# Fitting a helical minibinder to a tetratricopeptide repeat protein

How can a small binder cover an oily surface while also satisfying the charges beside it? That is the problem posed by this tetratricopeptide repeat group 5 domain-containing protein from Enterobacterales, whose helices present aliphatic and aromatic side chains alongside acidic and basic ones.

Target sequence: MLETIENLSAQGRYEEALQSALGALASSPQNPQLLYNVASLYDCLGLEQQAIPFYQAAINHQLSGQDLRDAYLGLGSTYRALGRYQESLETFDTGLRLFPNASEIRMFRAMTLYNLGHAKEAVAQLLMLLMNSNSSEEIIRYKKAITFYSDDLDRIE

Starting binder, 63 residues: MSEREEIEEDIEEFIEDLIEALEEFLEKAAESGNPGPPPTEIRLMRRFLEFLRELLEELEEED

The predicted pose of the binder on its target:
């Protein structure tokens, strides 16, 4: 079940979690949360091309809430990893229409803009997001690194 | 050194510090062997780290 899949994933047992998710999906083939779990597990295993149709299916079967927000982030980032930058940008833009305050989506979108040749815009957007990290819990891991560096910059003055 | 060059060096140093912090965090997560941050967050952090390395390399080539 979903809790078992999440427990295996938390233990780093991604192949076992994937087998469990695929087994559950066989009984409920249009379950959006199972489709998303399969997508994210393929993604974690480095199987980006395999992840894409499952992300798309999860979204198409009305995934909602935080899982939907995470699916747009995951799908857009997976497209970027494959060098499919226009598809990445369109995915992030769709996610931001639904979740305008998704700072994590804006951050990865800026990375895609960089790859598309909009370097100055991308870097400026990224730096502004990193400077404003106090307002977003979705980038908590990056917040520790940014806070350390920001404190160092303040002392330079 | 020009003001622009000082700003560019400060940005490069910030990126270097961020790379180092992310590398240290990811290394500690891997060493524990225990469950840590969610797998999707680890994957996204690695993609961000790869981006920062590419960005830093490009900025240094313009020096």
């Amino acid at each position: 079940m979903l809790e078992t899949i999440e427990n295996l994933s938390a233990q780093g047992r991604y192949e076992e979690a994937l087998q469990s998710a695929l087994g559950a999906l066989a009984s409920s083939p249009q379950n959006p949360q199972l489709l998303y779990n399969v997508a994210s597990l393929y993604d974690c295993l480095g199987l980006e091309q395999q992840a894409i149709p499952f992300y798309q299916a999860a979204i198409n079967h009305q995934l909602s809430g935080q899982d939907l927000r995470d699916a747009y982030l995951g799908l857009g980032s997976t497209y970027r990893a494959l060098g499919r930058y226009q598809e990445s940008l369109e995915t992030f833009d769709t996610g931001l229409r639904l979740f305008p305050n998704a700072s994590e989506i804006r951050m990865f979108r800026a990375m895609t803009l960089y790859n598309l040749g909009h370097a100055k815009e991308a870097v400026a957007q990224l730096l502004m997001l990193l400077m404003n990290s106090n307002s977003s819990e979705e980038i908590i891991r990056y917040k520790k690194a940014i806070t350390f560096y920001s404190d160092d910059l303040d002392r330079i003055e | 050194m020009s003001e622009r060059e000082e700003i560019e060096e400060d940005i490069e140093e910030f990126i270097e510090d961020l790379i180092e912090a992310l590398e240290e965090f990811l290394e500690k997560a891997a060493e524990s062997g225990n469950p840590g941050p969610p797998p999707t967050e680890i994957r996204l952090m690695r993609r961000f780290l790869e981006f920062l390395r590419e960005l830093l390399e490009e900025l240094e080539e313009e020096d």

Every structure and binding verdict here comes from computation, with no experimental measurement behind it. Mutations are always in the binder, and each variant is compared with the template, the best design so far.

## 1. L44V

L44, in the binder's second helix, packs against target L73 and F108. Can the shorter valine do the same job?

The variant ranks lower and yields no reliable pose. Valine's shorter reach and weaker helix preference are both plausible causes.

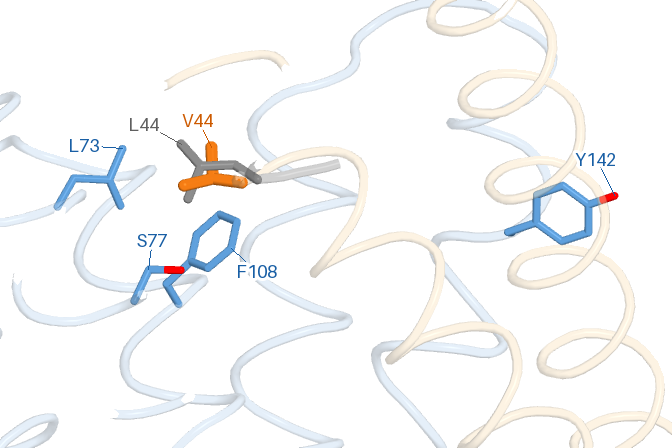
L44V beside target L73, S77, F108 and Y142, with the old side chain gray, the new one orange and target residues blue. In every panel, a dashed line is a polar contact in that particular model; the discussion ignores those that don't recur across predictions.

## 2. E58D

Farther along that helix, E58 hydrogen-bonds to target Y114. What happens when the acid is one carbon shorter?

Predicted binding is stronger, and this variant becomes the template. D58 keeps the hydrogen bond, perhaps with less flexibility to give up on binding.

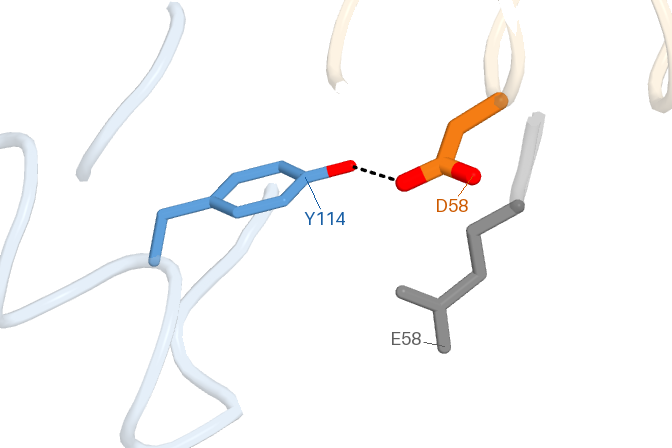
E58D beside target Y114.

## 3. D17A, N34P, P35G

First-helix D17 forms a salt bridge with target R141 and a hydrogen bond with Y142, while loop residues N34 and P35 have no steady target contacts. What follows from changing all three?

Predicted affinity rises, and all three are carried forward. A17 loses those polar contacts, P34 grazes target A10 and Q11, and binder M45 now packs on target F108. The reshaped loop may seat the helices better, but no mutation can be credited alone.

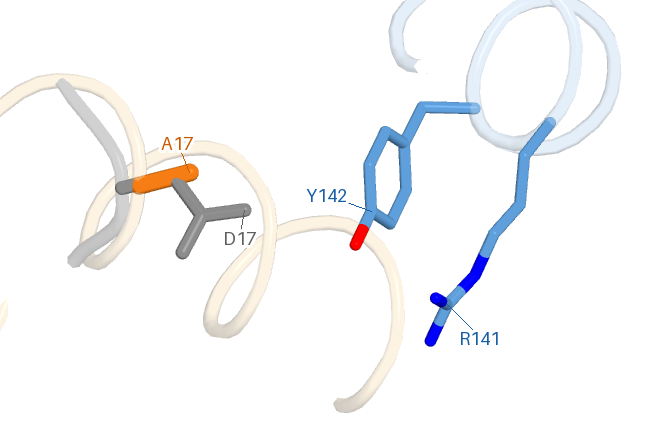
D17A beside target R141 and Y142.

## 4. E3K, E13L

In the first helix, E3 brushes target F148 and E13 packs on Y142. How does replacing both acids play out?

This variant comes out behind in the prediction. K3 has no steady contact, while L13 still packs on target Y142. Losing negative charge near target R141 may matter, though either mutation could be responsible.

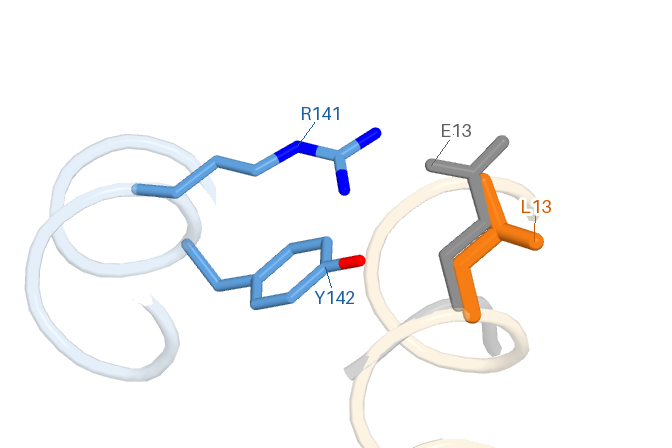
E13L beside target R141 and Y142.

## 5. R47S

Second-helix R47 forms salt bridges with target D43 and E48 and hydrogen-bonds to S77. What does a small serine do here?

Predicted binding is essentially unchanged, so the template stays. S47 only skims target F108 and M111. The arginine's bonds may do little more than repay the cost of taking its charge out of water.

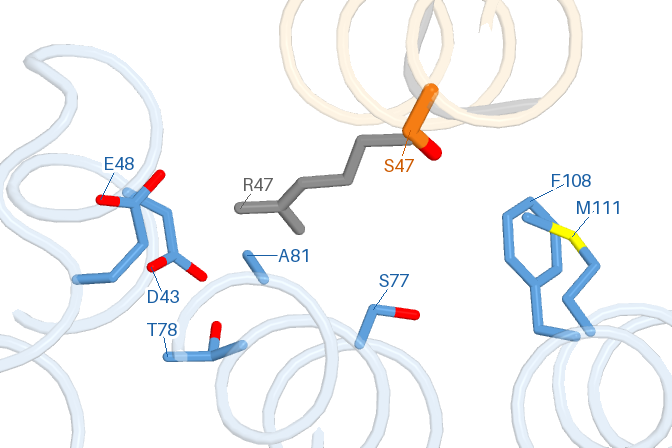
R47S among target D43, E48, S77, F108 and M111.

## 6. F51N, D63I

F51, in the second helix, lies against target M111, Y114 and L126, whereas terminal D63 has no steady partner. What comes of making the first polar and the second oily?

Predicted affinity falls sharply, and no dependable pose emerges. F51N is the likelier cause, since a small amide is a poor match for that hydrophobic patch.

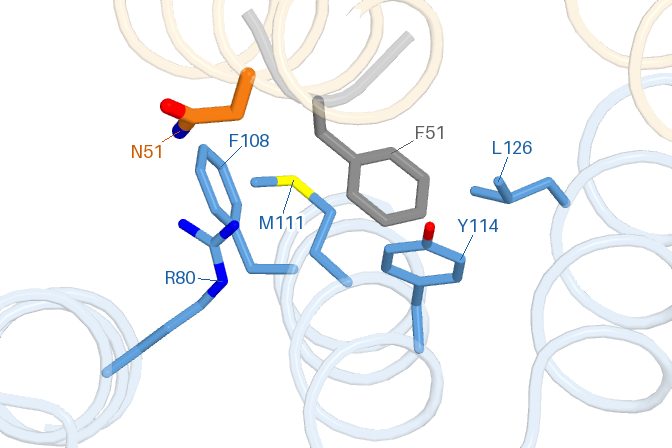
F51N among target R80, M111, Y114 and L126.

## 7. E12I, F14I, S32N, D63L

Of these residues, only first-helix F14 steadily touches the target, at L127, L130, I139, Y142 and I146. How do the four mutations fare together?

The variant ranks far lower. I14 retains only target L127 and Y142, and binder R47 loses its bridge to target D43 while gaining a bond to the S77 backbone. Thinner packing may contribute, but it is not tested alone.

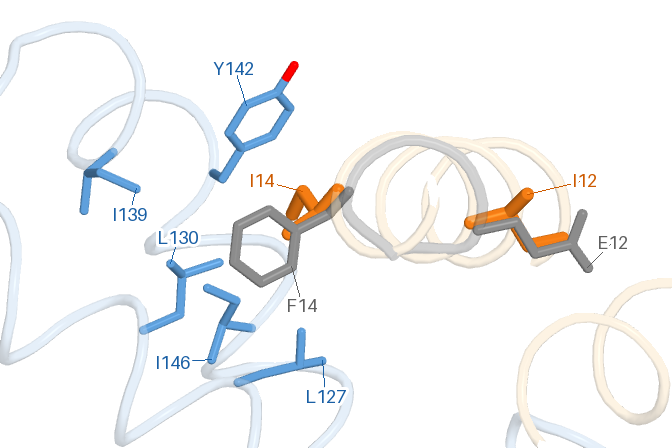
F14I and E12I, with target L127, L130, I139, Y142 and I146.

## 8. R43H, D58I

Binder R43 packs on target D43, hydrogen-bonds to its backbone and forms a salt bridge with E48. Binder D58 bonds to target Y114. What if both become uncharged?

Predicted binding is much weaker. H43 keeps the backbone bond and packs on target D43 and C44, but the bridge is gone, and I58 merely grazes target Y114. Either polar loss could contribute.

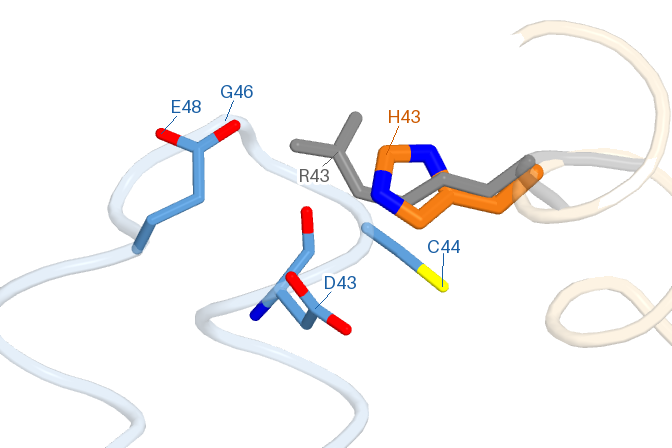
R43H beside target D43, C44 and E48.

## 9. R4L, D10N, L44R, F48E

R4 pairs with target D152, and D10 brushes Y142 and A145. Binder L44 covers target L73 and F108, and binder F48 covers M107, M111, L126 and L130. Can charges and neutral side chains trade places?

The variant falls far behind in the prediction, without a trustworthy pose. Burying charges at 44 and 48 against nonpolar surface is the most likely problem.

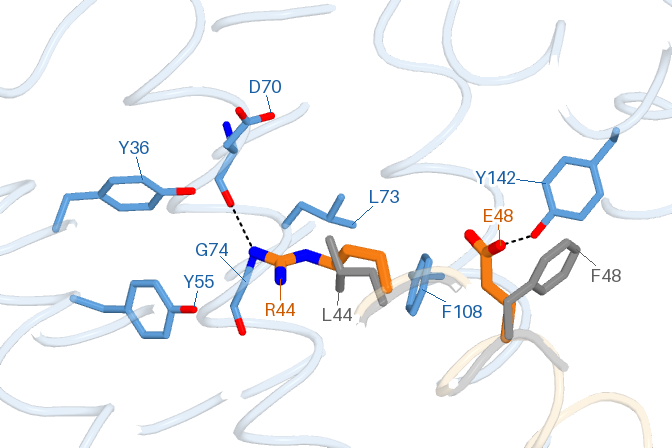
F48E and L44R, with target Y36, D70, L73, F108 and Y142.

## 10. I7L, L55P, D58L

First-helix I7 packs on target A145 and F148, second-helix L55 packs on Y114 and V123, and D58 bonds to Y114. What is the effect of two leucines and a proline?

Predicted affinity drops steeply, and the pose is unresolved. Proline probably disrupts the helix, and leucine at 58 cannot supply the side-chain hydrogen bond. I7L cannot be judged separately.

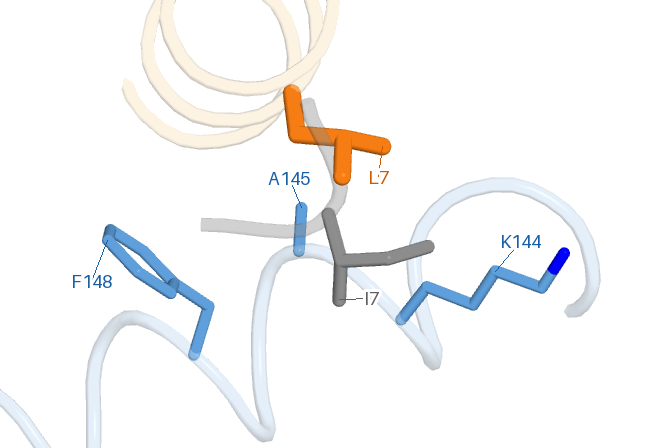
I7L beside target K144, A145 and F148.

## 11. R4E, R43L, L56V

R4 pairs with target D152, binder R43 engages target D43 and E48, and L56 has no steady contact. How does the binder respond to losing both arginines?

It ranks much lower and adopts a different pose. E4 packs on target F148, while L43 and V56 have no steady partners. The lost salt bridges may have helped orient this template.

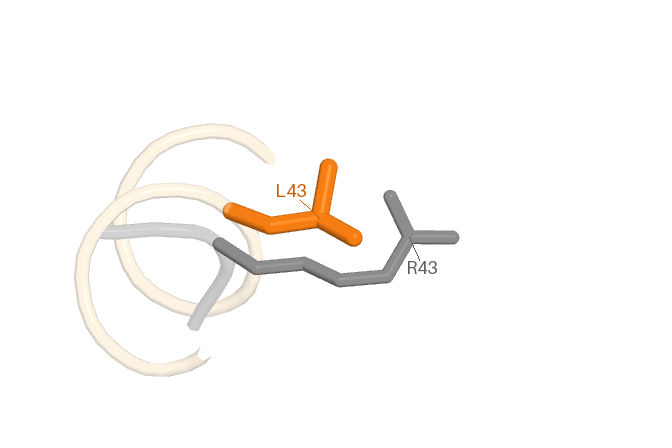
R43L, with the old binder laid onto the new pose and no target residue close enough to draw.

## 12. I11H, R43K, F48W, D63N

First-helix I11 packs on target L127, A145 and Y149. Binder R43 holds target D43 and E48, binder F48 covers the patch around target M111, and D63 is free. Do these substitutes fit?

Predicted binding is far weaker, with no credible pose. Histidine may be too polar for its site, or tryptophan too bulky, but their effects cannot be separated from the rest.

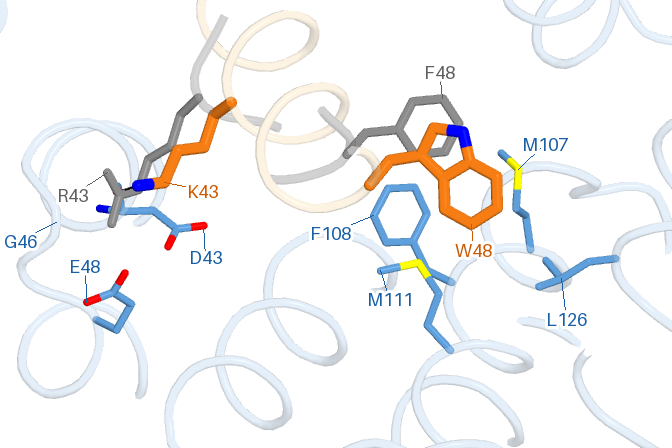
F48W and R43K, with target D43, E48, M107, F108, M111 and L126.

## 13. E16Q, R47Q

First-helix E16 has no steady target contact, while R47 bonds to target D43, E48 and S77. What do two neutral amides bring?

The variant comes out ahead in the prediction and becomes the template. Q16 remains free, Q47 lightly touches target S77, A81, F108 and M111, and binder P39 leaves target S9. These contacts do not explain the gain, though R47's bridges again look dispensable.

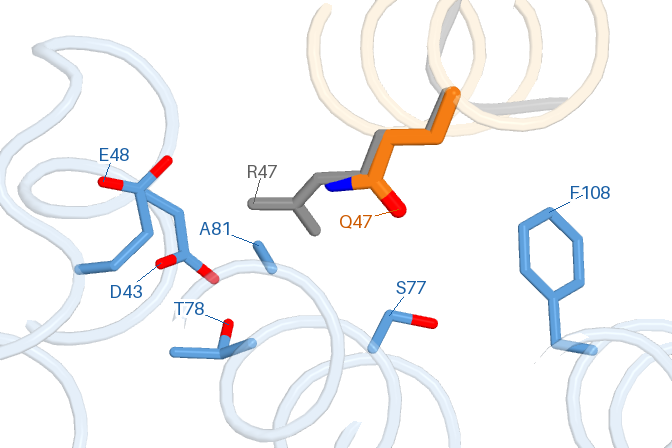
R47Q among target D43, E48, S77, A81 and F108.

## 14. I7F, R43T, F51L, D58F

I7 packs on target A145 and F148, binder R43 bridges to target D43 and E48, F51 covers target M111, Y114 and L126, and D58 bonds to Y114. What happens when all four are reshaped?

Predicted affinity falls a long way, and no pose is convincing. Altered packing and lost polar bonds could both be involved.

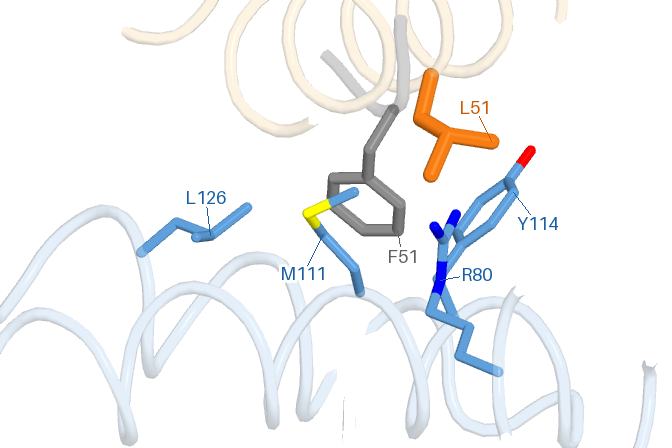
F51L among target R80, M111, Y114 and L126.

## 15. E13W

In this template, E13 forms a salt bridge with target R141 as well as packing on Y142. Is an aromatic ring a good exchange?

The variant ranks lower. W13 packs on target Y142 without the bridge, and binder F48 loses target L126 and L130. Together with the E13L variant, this suggests that an acid suits the position better than hydrophobic bulk.

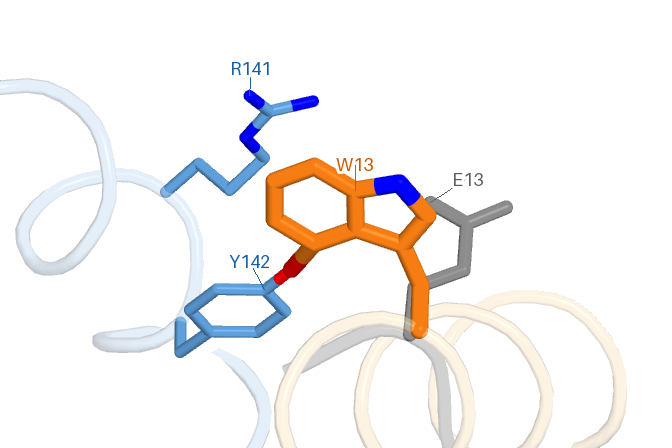
E13W beside target R141 and Y142.

## 16. F14I, R43L

Binder F14 spans the patch around target L127 and Y142, and binder R43 bridges to target D43 and E48. How do aliphatic replacements perform?

Predicted binding weakens greatly. I14 packs only on target Y142 and I146, L43 only on target D43, and binder E13 loses its bridge to target R141. With glutamine at 47, neither position offers the target's acids a positive charge, which may be costly.

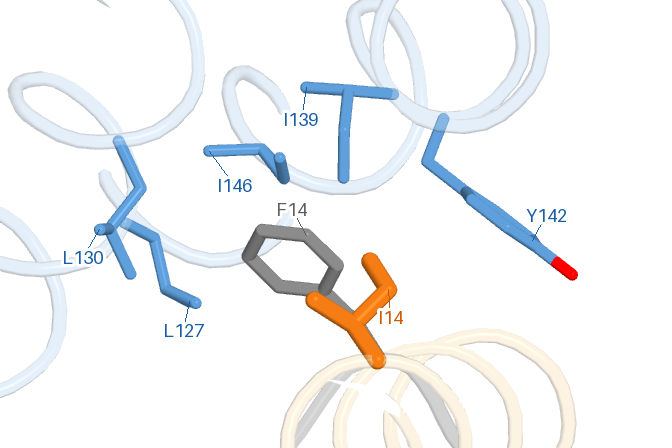
F14I among target L127, L130, I139, Y142 and I146.

## 17. F14I, L18R, R43L, Q47R

The same mutations at 14 and 43 now come with two arginines. One replaces first-helix L18, which brushes target L130, and the other replaces Q47, which lies lightly against target S77, A81, F108 and M111. Where does this combination land?

Predicted affinity rises, making this the template. I14 packs on target L127 and Y142, R18 on L130, and L43 on target D43 and C44. R47 bonds again to target D43, E48 and S77, and binder D10 gains a bridge to target R141.

Only L18R and Q47R distinguish this variant from the previous one, so one or both account for the reversal. R47 plausibly takes over charge pairing from position 43, although its presence did not protect variants 8 and 11.

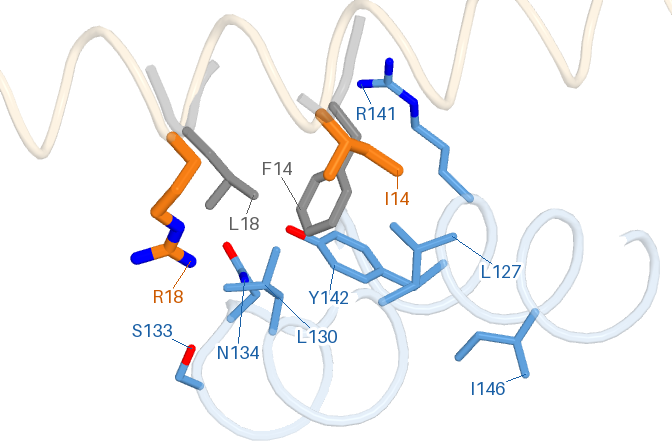
F14I and L18R, with target L127, L130, R141, Y142 and I146.

## 18. R4K, R18K

R4 now packs on target F148, and R18 on L130. Does it matter which basic side chain is used?

The variant ranks about level, and the template stays. K4 only grazes target F148, while K18 still packs on L130, suggesting that neither position depends on arginine's guanidinium group.

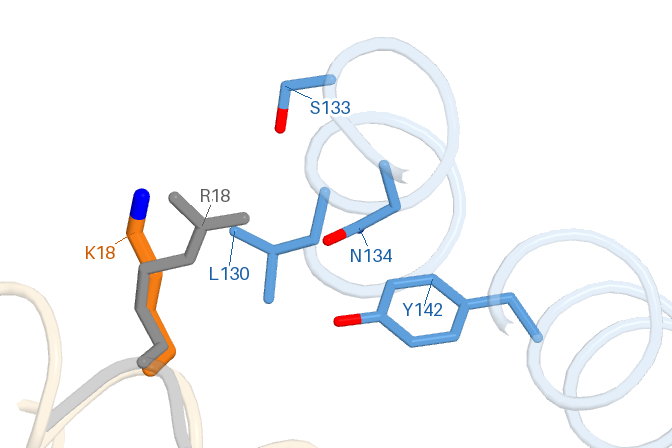
R18K beside target L130, S133, N134 and Y142.

## What this target wants

Variant 17 is the best design overall, ranking far above the start with a confidently predicted interface. It carries F14I, E16Q, D17A, L18R, N34P, P35G, R43L and E58D.

Final binder: MSEREEIEEDIEEIIQARIEALEEFLEKAAESGPGGPPPTEILLMRRFLEFLRELLEDLEEED

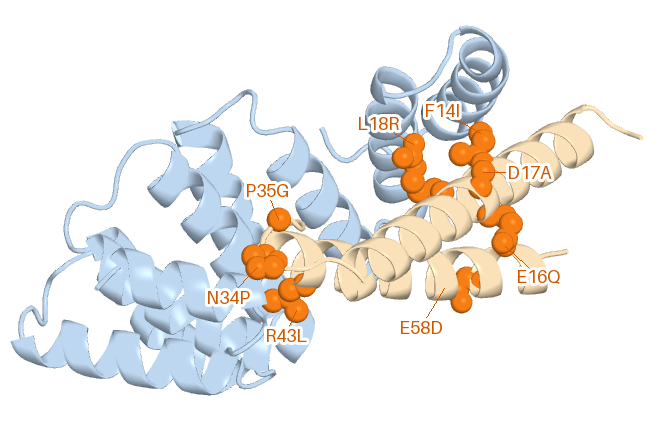
The final complex, with the target pale blue, the binder pale orange and side chains that differ from the start as orange spheres.

The predictions favor a hydrophobic stripe on the second helix: L44 against target L73 and F108, F48 against M107 and M111, F51 against M111, Y114 and L126, and L55 against Y114 and V123. On the first helix, I7 and I11 cover target F148, A145 and Y149. Position 14 takes phenylalanine, or isoleucine in the right company, and a long basic side chain at 18 can rest on target L130.

Among polar contacts, they favor aspartate at 58 for target Y114, acids at 10 and 13 for target R141, and an arginine at 43 or 47 for target D43 and E48. They weigh against shortening L44 or making position 13 hydrophobic. Charged or polar residues in the stripe and proline at 55 also look worth avoiding, though that evidence comes from combined mutations.